# A minibinder for a MucR family regulator

On one helix of this site sits a glutamate that forms salt bridges with two arginines of the starting binder. The target is a MucR family transcriptional regulator from Thermodesulfobacteriota, possibly just one domain of it, and the binder has 68 residues and three helices. Every structure and effect on binding here comes from a prediction model's assessment of the interface, not from measurement.

Target sequence: MSKKLVEMAVEIVQNMVMNEPMTADDVQKSLKMIFQTLLELKQAEESGVAEELVKEVVLPEGLSSPMDSIQDDYVICLECGAKFKQLTANHLRTQHNMTPSEYRHKWGFSPKQTLSARSLSEIRKEQAKKRGIPENLRKAIEARRKRTQS

Starting binder: SEREEARAIAAFRLNMLLYMIRLYRTRSPAARRRIRRLMRRLMRRYAREYGHNPRFREIRRQVEEMLA

Predicted structure:
Amino acid sequence: MSKKLVEMAVEIVQNMVMNEPMTADDVQKSLKMIFQTLLELKQAEESGVAEELVKEVVLPEGLSSPMDSIQDDYVICLECGAKFKQLTANHLRTQHNMTPSEYRHKWGFSPKQTLSARSLSEIRKEQAKKRGIPENLRKAIEARRKRTQS
Amino acid sequence: SEREEARAIAAFRLNMLLYMIRLYRTRSPAARRRIRRLMRRLMRRYAREYGHNPRFREIRRQVEEMLA
Repeated sequence: MSKKLVEMAVEIVQNMVMNEPMTADDVQKSLKMIFQTLLELKQAEESGVAEELVKEVVLPEGLSSPMDSIQDDYVICLECGAKFKQLTANHLRTQHNMTPSEYRHKWGFSPKQTLSARSLSEIRKEQAKKRGIPENLRKAIEARRKRTQS
Repeated sequence: SEREEARAIAAFRLNMLLYMIRLYRTRSPAARRRIRRLMRRLMRRYAREYGHNPRFREIRRQVEEMLA
């Protein structure tokens, strides 16, 4: 049997109060807004436009796009909102039962997208620049170029 | 279009609900300030395009009352 909208609204409020009690007034205001939202979602499902509506949902922590989760000082896990210098495979596996590849795919990241704070990525990039191209690699490039001369 | 506008306003209400749920579950003052700031930014963005719409104004009023 399908769950009634009132039951869904009560479950949402129960989840909201797990960490801190709400006043009776806050509960009433929350239930009203939740019920109105669920009613609109049900109407969108019945009209066949629910997928379009869901695509306009902003991400956890109020982000406008998945790329906004990658910030200067941290990266935000889109599954739970936790902040990291680097979003690790361990976190994703233990808390969300997924791999970094699955995470990238789910949220529309490129397969090669770095899941770390931009400051950390920039530090690693600067360290790579300071090391430069290894002399062996530079010599190999030059040797290859000379071999193409006839 | 009226259909596109109705969808945008429904999405606005859904987004405000999701922000509110996060706000009530968040203990960190910094994260709470970020959430409130982002809600106000989204309200301003939608107001530019839909500020004339009575449904949008009602939703915004409800949200502002809950944030007060």

Each trial changes the running best, which is at first the starting binder. Residues belong to the binder unless marked as the target's.

## The edges of the interface

Trial 1. Met20 has no steady target contact, and Gln62 hydrogen-bonds to target Gln36. What follows from Met20 to Phe with Gln62 to Asn?

Prediction: The variant is inferior by the score, and the model cannot place it reliably. The shorter Asn may fall short of its partner, though the new ring could also be responsible.

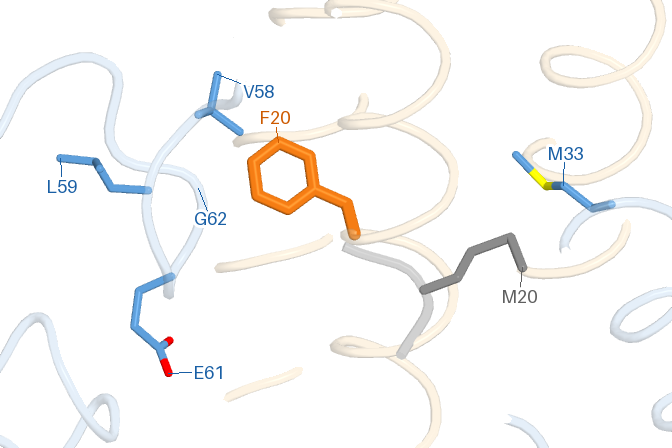
Met20 to Phe, laid onto the earlier pose near target Met33 and Val58, with the old side chain gray, the new one orange and target residues blue. These views use one predicted model apiece and draw its polar contacts as dashes; only those that persist from model to model count as bonds in the text.

Trial 2. Leu42, in the second helix, makes no consistent contact with the target. Does Leu42 to Ile matter?

Prediction: It is superior by the score and becomes the running best. Ile42 rests against target Val58, and Tyr19 gains a hydrogen bond to that valine's backbone. Branching nearer the main chain probably gives a closer fit to this loop.

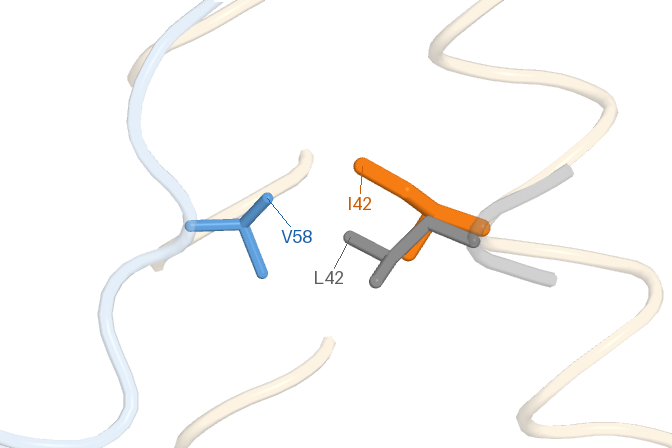
Leu42 to Ile beside target Val58.

## The binder's first helix

Trial 3. Arg22 lies against target Glu79, and Arg25 hydrogen-bonds to the backbone of target Asn15. How do Arg22 to Met and Arg25 to Glu fare?

Prediction: By the score the pair is far inferior, with no dependable binding mode. Removing two positive charges and adding a negative one may be unfavorable near target Glu79.

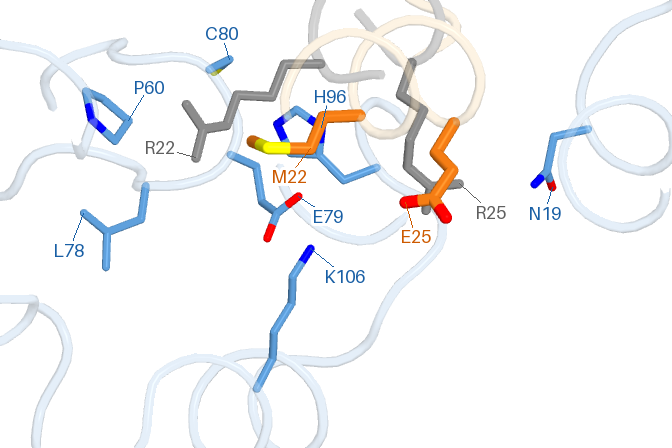
Arg22 to Met and Arg25 to Glu, with target Asn19, Glu79 and His96.

Trial 4. Tyr19 and Arg25 hydrogen-bond to the backbone of target Val58 and Asn15, respectively. What about Tyr19 to Leu with Arg25 to Gly?

Prediction: This variant is far inferior by the score, and its placement is uncertain. Leu has no hydroxyl to offer the target's loop, a plausible cost, but the two changes are not separated here.

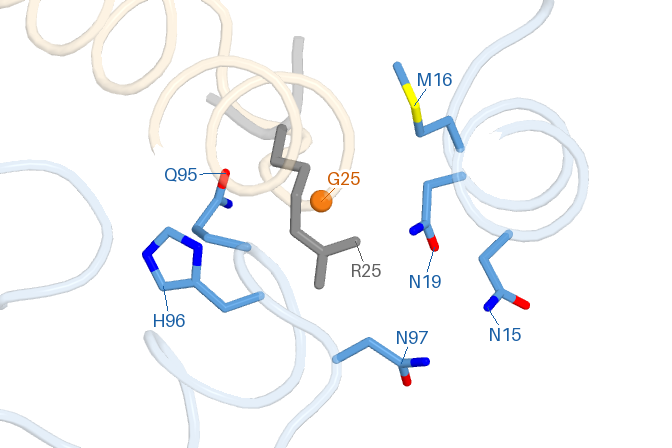
Arg25 to Gly near target Asn15, Asn19 and His96.

Trial 5. Met16 nestles against target Met33. What does Met16 to Thr do?

Prediction: On its own it makes the design far inferior by the score, leaving no trustworthy complex. Thr is short, polar and less suited to a helix, so it probably cannot replace a flexible hydrophobic chain against a methionine.

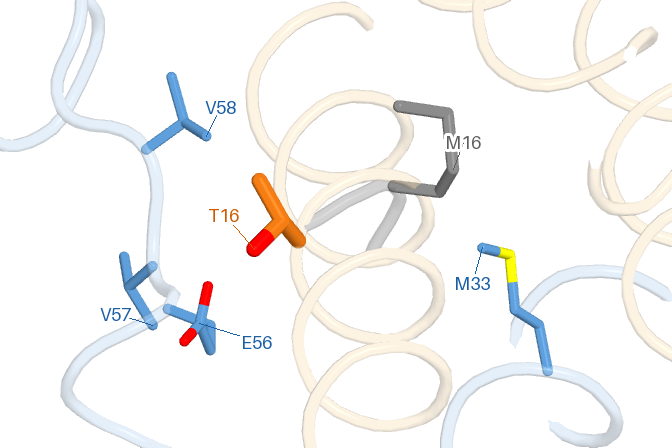
Met16 to Thr, laid onto the earlier pose near target Met33 and Val57.

Trial 6. Arg7 forms a salt bridge with target Glu52, and Ala11 sits against target Glu56. How does the design respond to Arg7 to Glu and Ala11 to Leu?

Prediction: The result is far inferior by the score, and the model settles on no clear arrangement. Glu7 would face a like charge, while Leu11 may be too bulky for the space. Either could suffice.

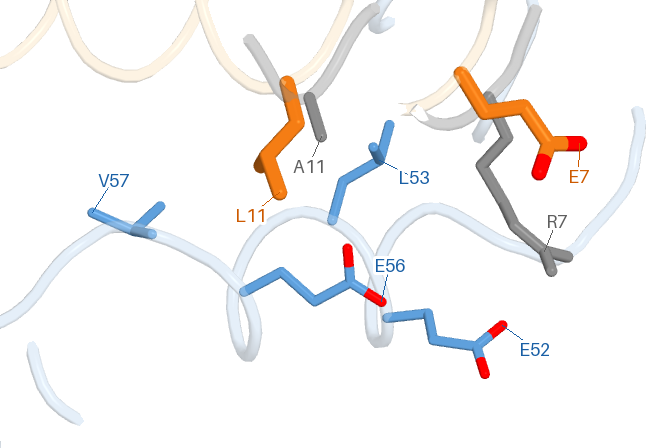
Arg7 to Glu and Ala11 to Leu, facing target Glu52 and Glu56.

## Hydrophobic patches and their charged rims

Trial 7. Tyr24 covers target Met16 and Met22, while Leu38 only grazes target Glu61. What comes of Tyr24 to Lys with Leu38 to Met?

Prediction: Superior by the score, this becomes the running best. Lys24 keeps contact with target Met16, Met38 reaches target Pro60, and Met66 picks up target Met33. Met's longer reach may help, as may a positive charge near target Glu20, but the credit cannot be divided.

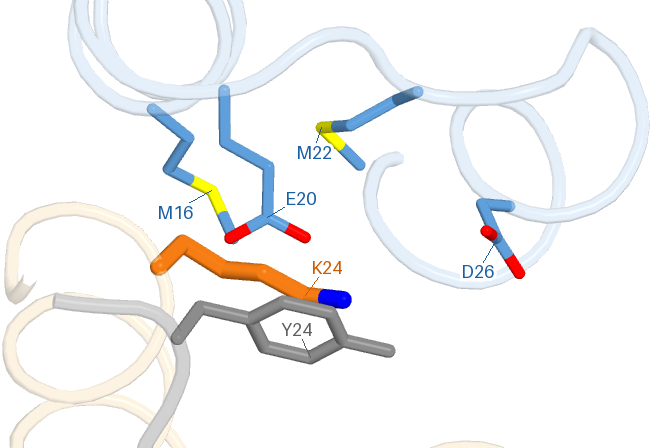
Tyr24 to Lys among target Met16, Glu20 and Met22.

Trial 8. Arg7 lies along target Glu52 in a salt bridge, and Leu14 fits among target Thr37, Leu41 and Val57. What is the effect of Arg7 to Lys and Leu14 to Lys?

Prediction: The design is far inferior by the score. Lys7 retains the salt bridge, but Lys14 trades its packing for hydrogen bonds to the backbone of target Leu53, Val54 and Glu56. Leu18 loses target Val57, while Arg22 gains a salt bridge to target Glu79. The likelier cause is placing a charge in a hydrophobic patch, a cost the new bonds apparently do not repay.

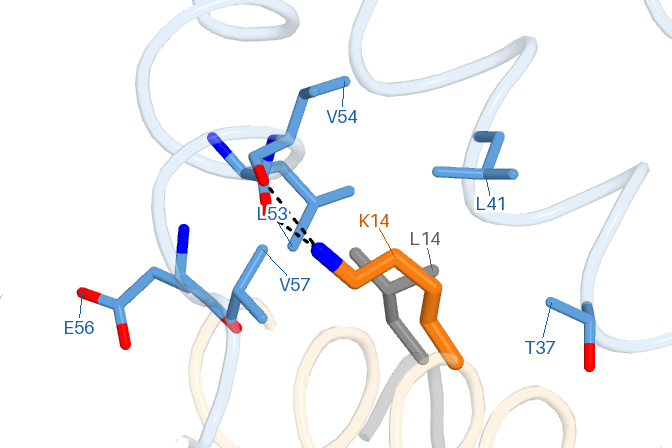
Leu14 to Lys amid target Thr37, Leu41, Leu53 and Val57.

Trial 9. Ala11 meets target Glu56, and Ile21 contacts target Ile12 and Met16. Where do Ala11 to Thr and Ile21 to Met lead?

Prediction: They give a variant far inferior by the score, with no convincing docked position. Both larger residues tried at position 11 have now fared poorly, suggesting tight space, though neither came alone. Met21 may also fit less snugly than Ile.

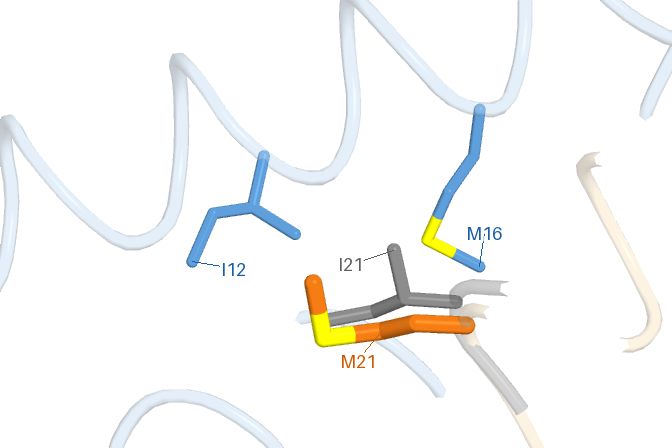
Ile21 to Met beside target Ile12 and Met16.

Trial 10. Asn15 lies against target Val57 and Val58 and hydrogen-bonds to the backbone of target Glu56 and Val58. Arg32 pairs with target Glu20. What happens with Asn15 to Gln and Arg32 to Lys?

Prediction: The score rates this far inferior, and the complex is poorly defined. Lys keeps the charge, so suspicion falls on Gln, whose extra carbon could push the amide out of register with the target's backbone.

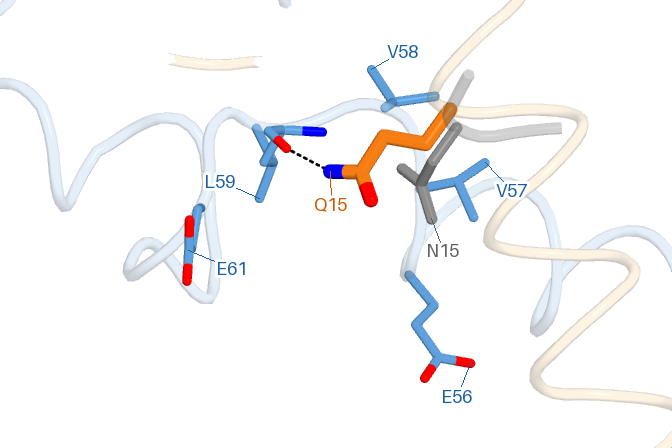
Asn15 to Gln alongside target Glu56, Val57 and Val58.

Trial 11. Arg22 touches target Glu79 and Trp107, close to the like charge of target Lys106, and Met38 contacts target Pro60. How do Arg22 to Gln and Met38 to Ala compare?

Prediction: Together they are far inferior by the score and yield no reliable placement. Any relief from repulsion is probably outweighed by losing the charge beside target Glu79, the reach to target Pro60, or both.

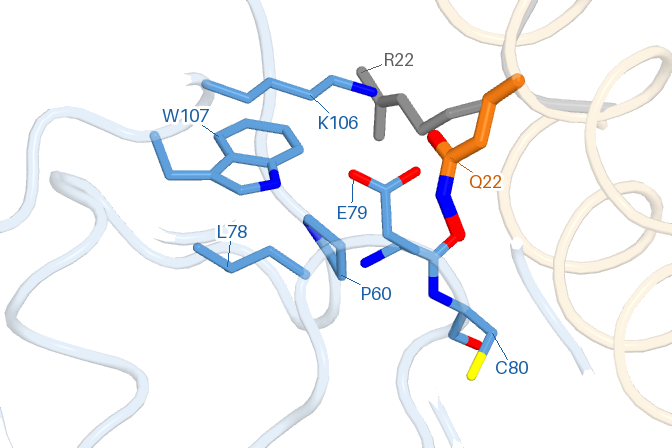
Arg22 to Gln near target Glu79, Lys106 and Trp107.

## The target's methionines and their neighbors

Trial 12. Met20 just brushes target Met16, and Arg32 forms a salt bridge with target Glu20. What results from Met20 to Tyr with Arg32 to Lys?

Prediction: The pair is superior by the score and is carried forward. Tyr20 settles against target Met16, and Lys32 preserves the salt bridge. Arg13 gains target Met33 and Lys24 a backbone hydrogen bond with target Asn19, while Val63 loses target Met33 and Met66 loses target Ser30. A ring against methionine plausibly helps, although Phe, in a different pairing, brought no gain in trial 1. That Lys32 is tolerated points further to Gln15 in trial 10.

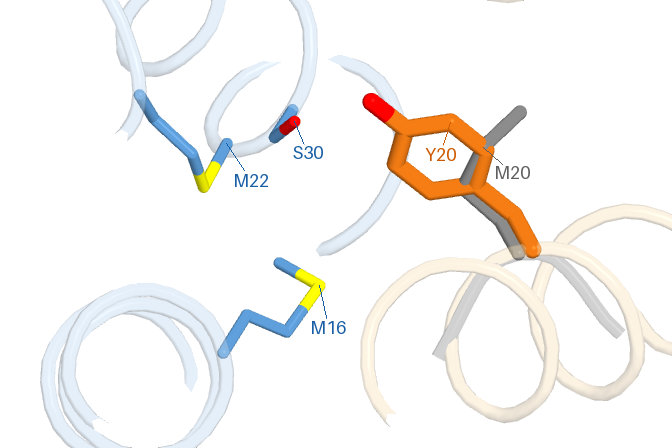
Met20 to Tyr with target Met16, Met22 and Ser30.

Trial 13. Arg13 stretches over target Met33, Gln36, Thr37 and Glu40, with a hydrogen bond to the glutamine and a salt bridge to the glutamate. Tyr19 touches target Val58 and bonds to its backbone. What of Arg13 to Ile and Tyr19 to Ser?

Prediction: By the score this is far inferior, and no credible complex emerges. Ile cannot make Arg's polar bonds, and Ser probably holds its hydroxyl too far from the loop.

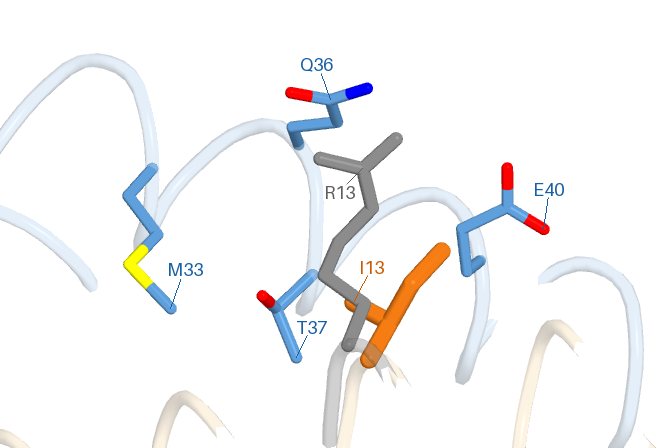
Arg13 to Ile facing target Met33, Gln36, Thr37 and Glu40.

Trial 14. Ala10 has only glancing contact with target Glu40 and Leu53, and Ala31 rests on target Cys80. What do Ala10 to Arg and Ala31 to Leu bring?

Prediction: The variant is about level by the score, so the running best stays. Arg10 meets target Glu40, Leu31 adds target Gln95, and Arg25 bonds to the backbone of target His96. However, Leu14 loses target Val57 and Lys24 its bond with target Asn19. Gains and losses may cancel.

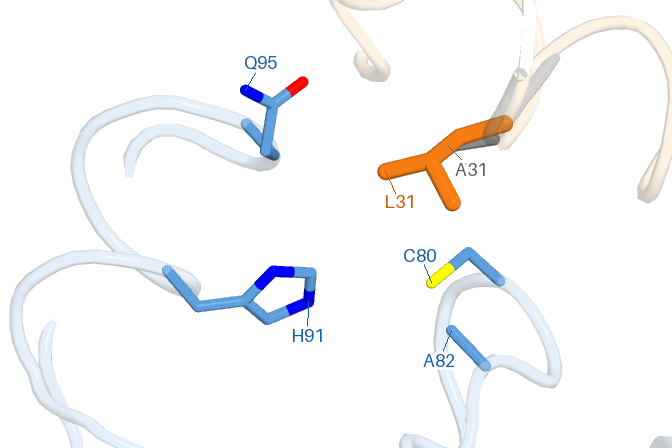
Ala31 to Leu near target Cys80 and Gln95.

Trial 15. Arg7 pairs with target Glu52, and Leu17 tucks against target Ile34 and Thr37. How do Arg7 to Ile and Leu17 to Tyr turn out?

Prediction: Far inferior by the score, the variant lacks a well-supported position on the target. Ile cannot form the salt bridge, and Tyr may crowd a space that suits Leu.

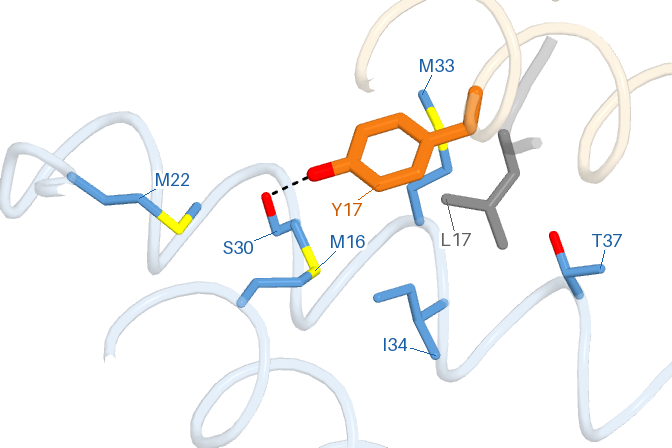
Leu17 to Tyr near target Met33, Ile34 and Thr37.

Trial 16. Arg25 touches and hydrogen-bonds to target Asn15, and Gln62 lies against target Met33. What follows from Arg25 to Gly with Gln62 to Thr?

Prediction: This design is superior by the score and becomes the running best. Gly25 lightly touches target Asn19, Gln95 and His96, Thr62 meets target Lys29, and Ala10 closes on target Glu40. Arg13 loses its hydrogen bond to target Gln36, and Lys24 its bond with target Asn19. The contacts do not clearly explain the gain, though Gly may ease the turn into the following loop. Its acceptance here suggests that Leu19 was the main problem in trial 4.

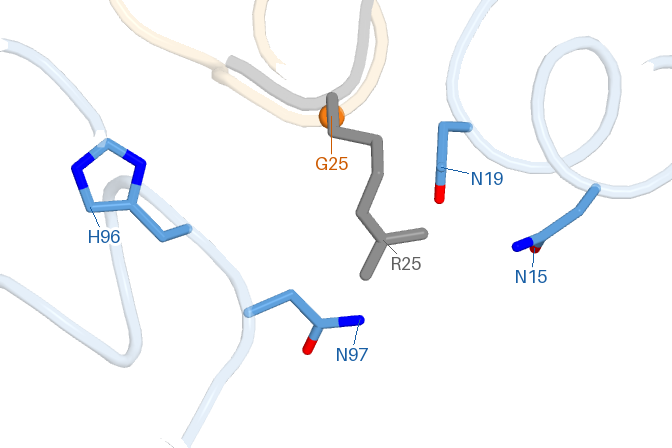
Arg25 to Gly with target Asn15, Asn19 and His96.

## The whole interface

The design from trial 16 is the overall best, far superior to the start by the score, with a confidently predicted interface. It carries Met20 to Tyr, Tyr24 to Lys, Arg25 to Gly, Arg32 to Lys, Leu38 to Met, Leu42 to Ile and Gln62 to Thr.

Final binder: SEREEARAIAAFRLNMLLYYIRLKGTRSPAAKRRIRRMMRRIMRRYAREYGHNPRFREIRRTVEEMLA

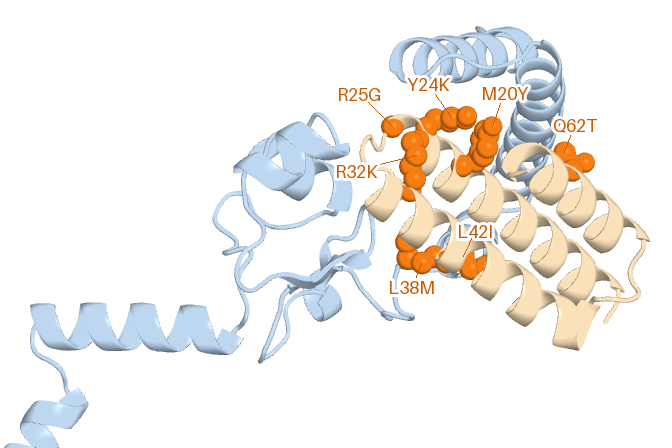
The final complex, with the target pale blue, the binder pale orange and side chains that differ from the start as orange spheres.

The predictions favor a hydrophobic face on the first helix: Leu14, Leu17 and Leu18 against target Ile34, Thr37, Leu41 and Val57, with Met16, Tyr20 and Ile21 toward target Met33, Met16 and Ile12. At the target's Val58 loop, they favor Asn15 and Tyr19 for backbone hydrogen bonds, and Ile42 and Met38 for nonpolar contact. Around the rim, positive side chains at 7, 13, 22, 24 and 32 meet target Glu52, Glu40, Glu79 and Glu20, while Glu65 pairs with target Lys29.

The predictions disfavor a short polar residue at 16. With less certainty, because those changes came in pairs, they also disfavor charge at 14, extra bulk at 11 or 17, a longer amide at 15, replacing Tyr19, and removing the positive charge at 7, 13 or 22.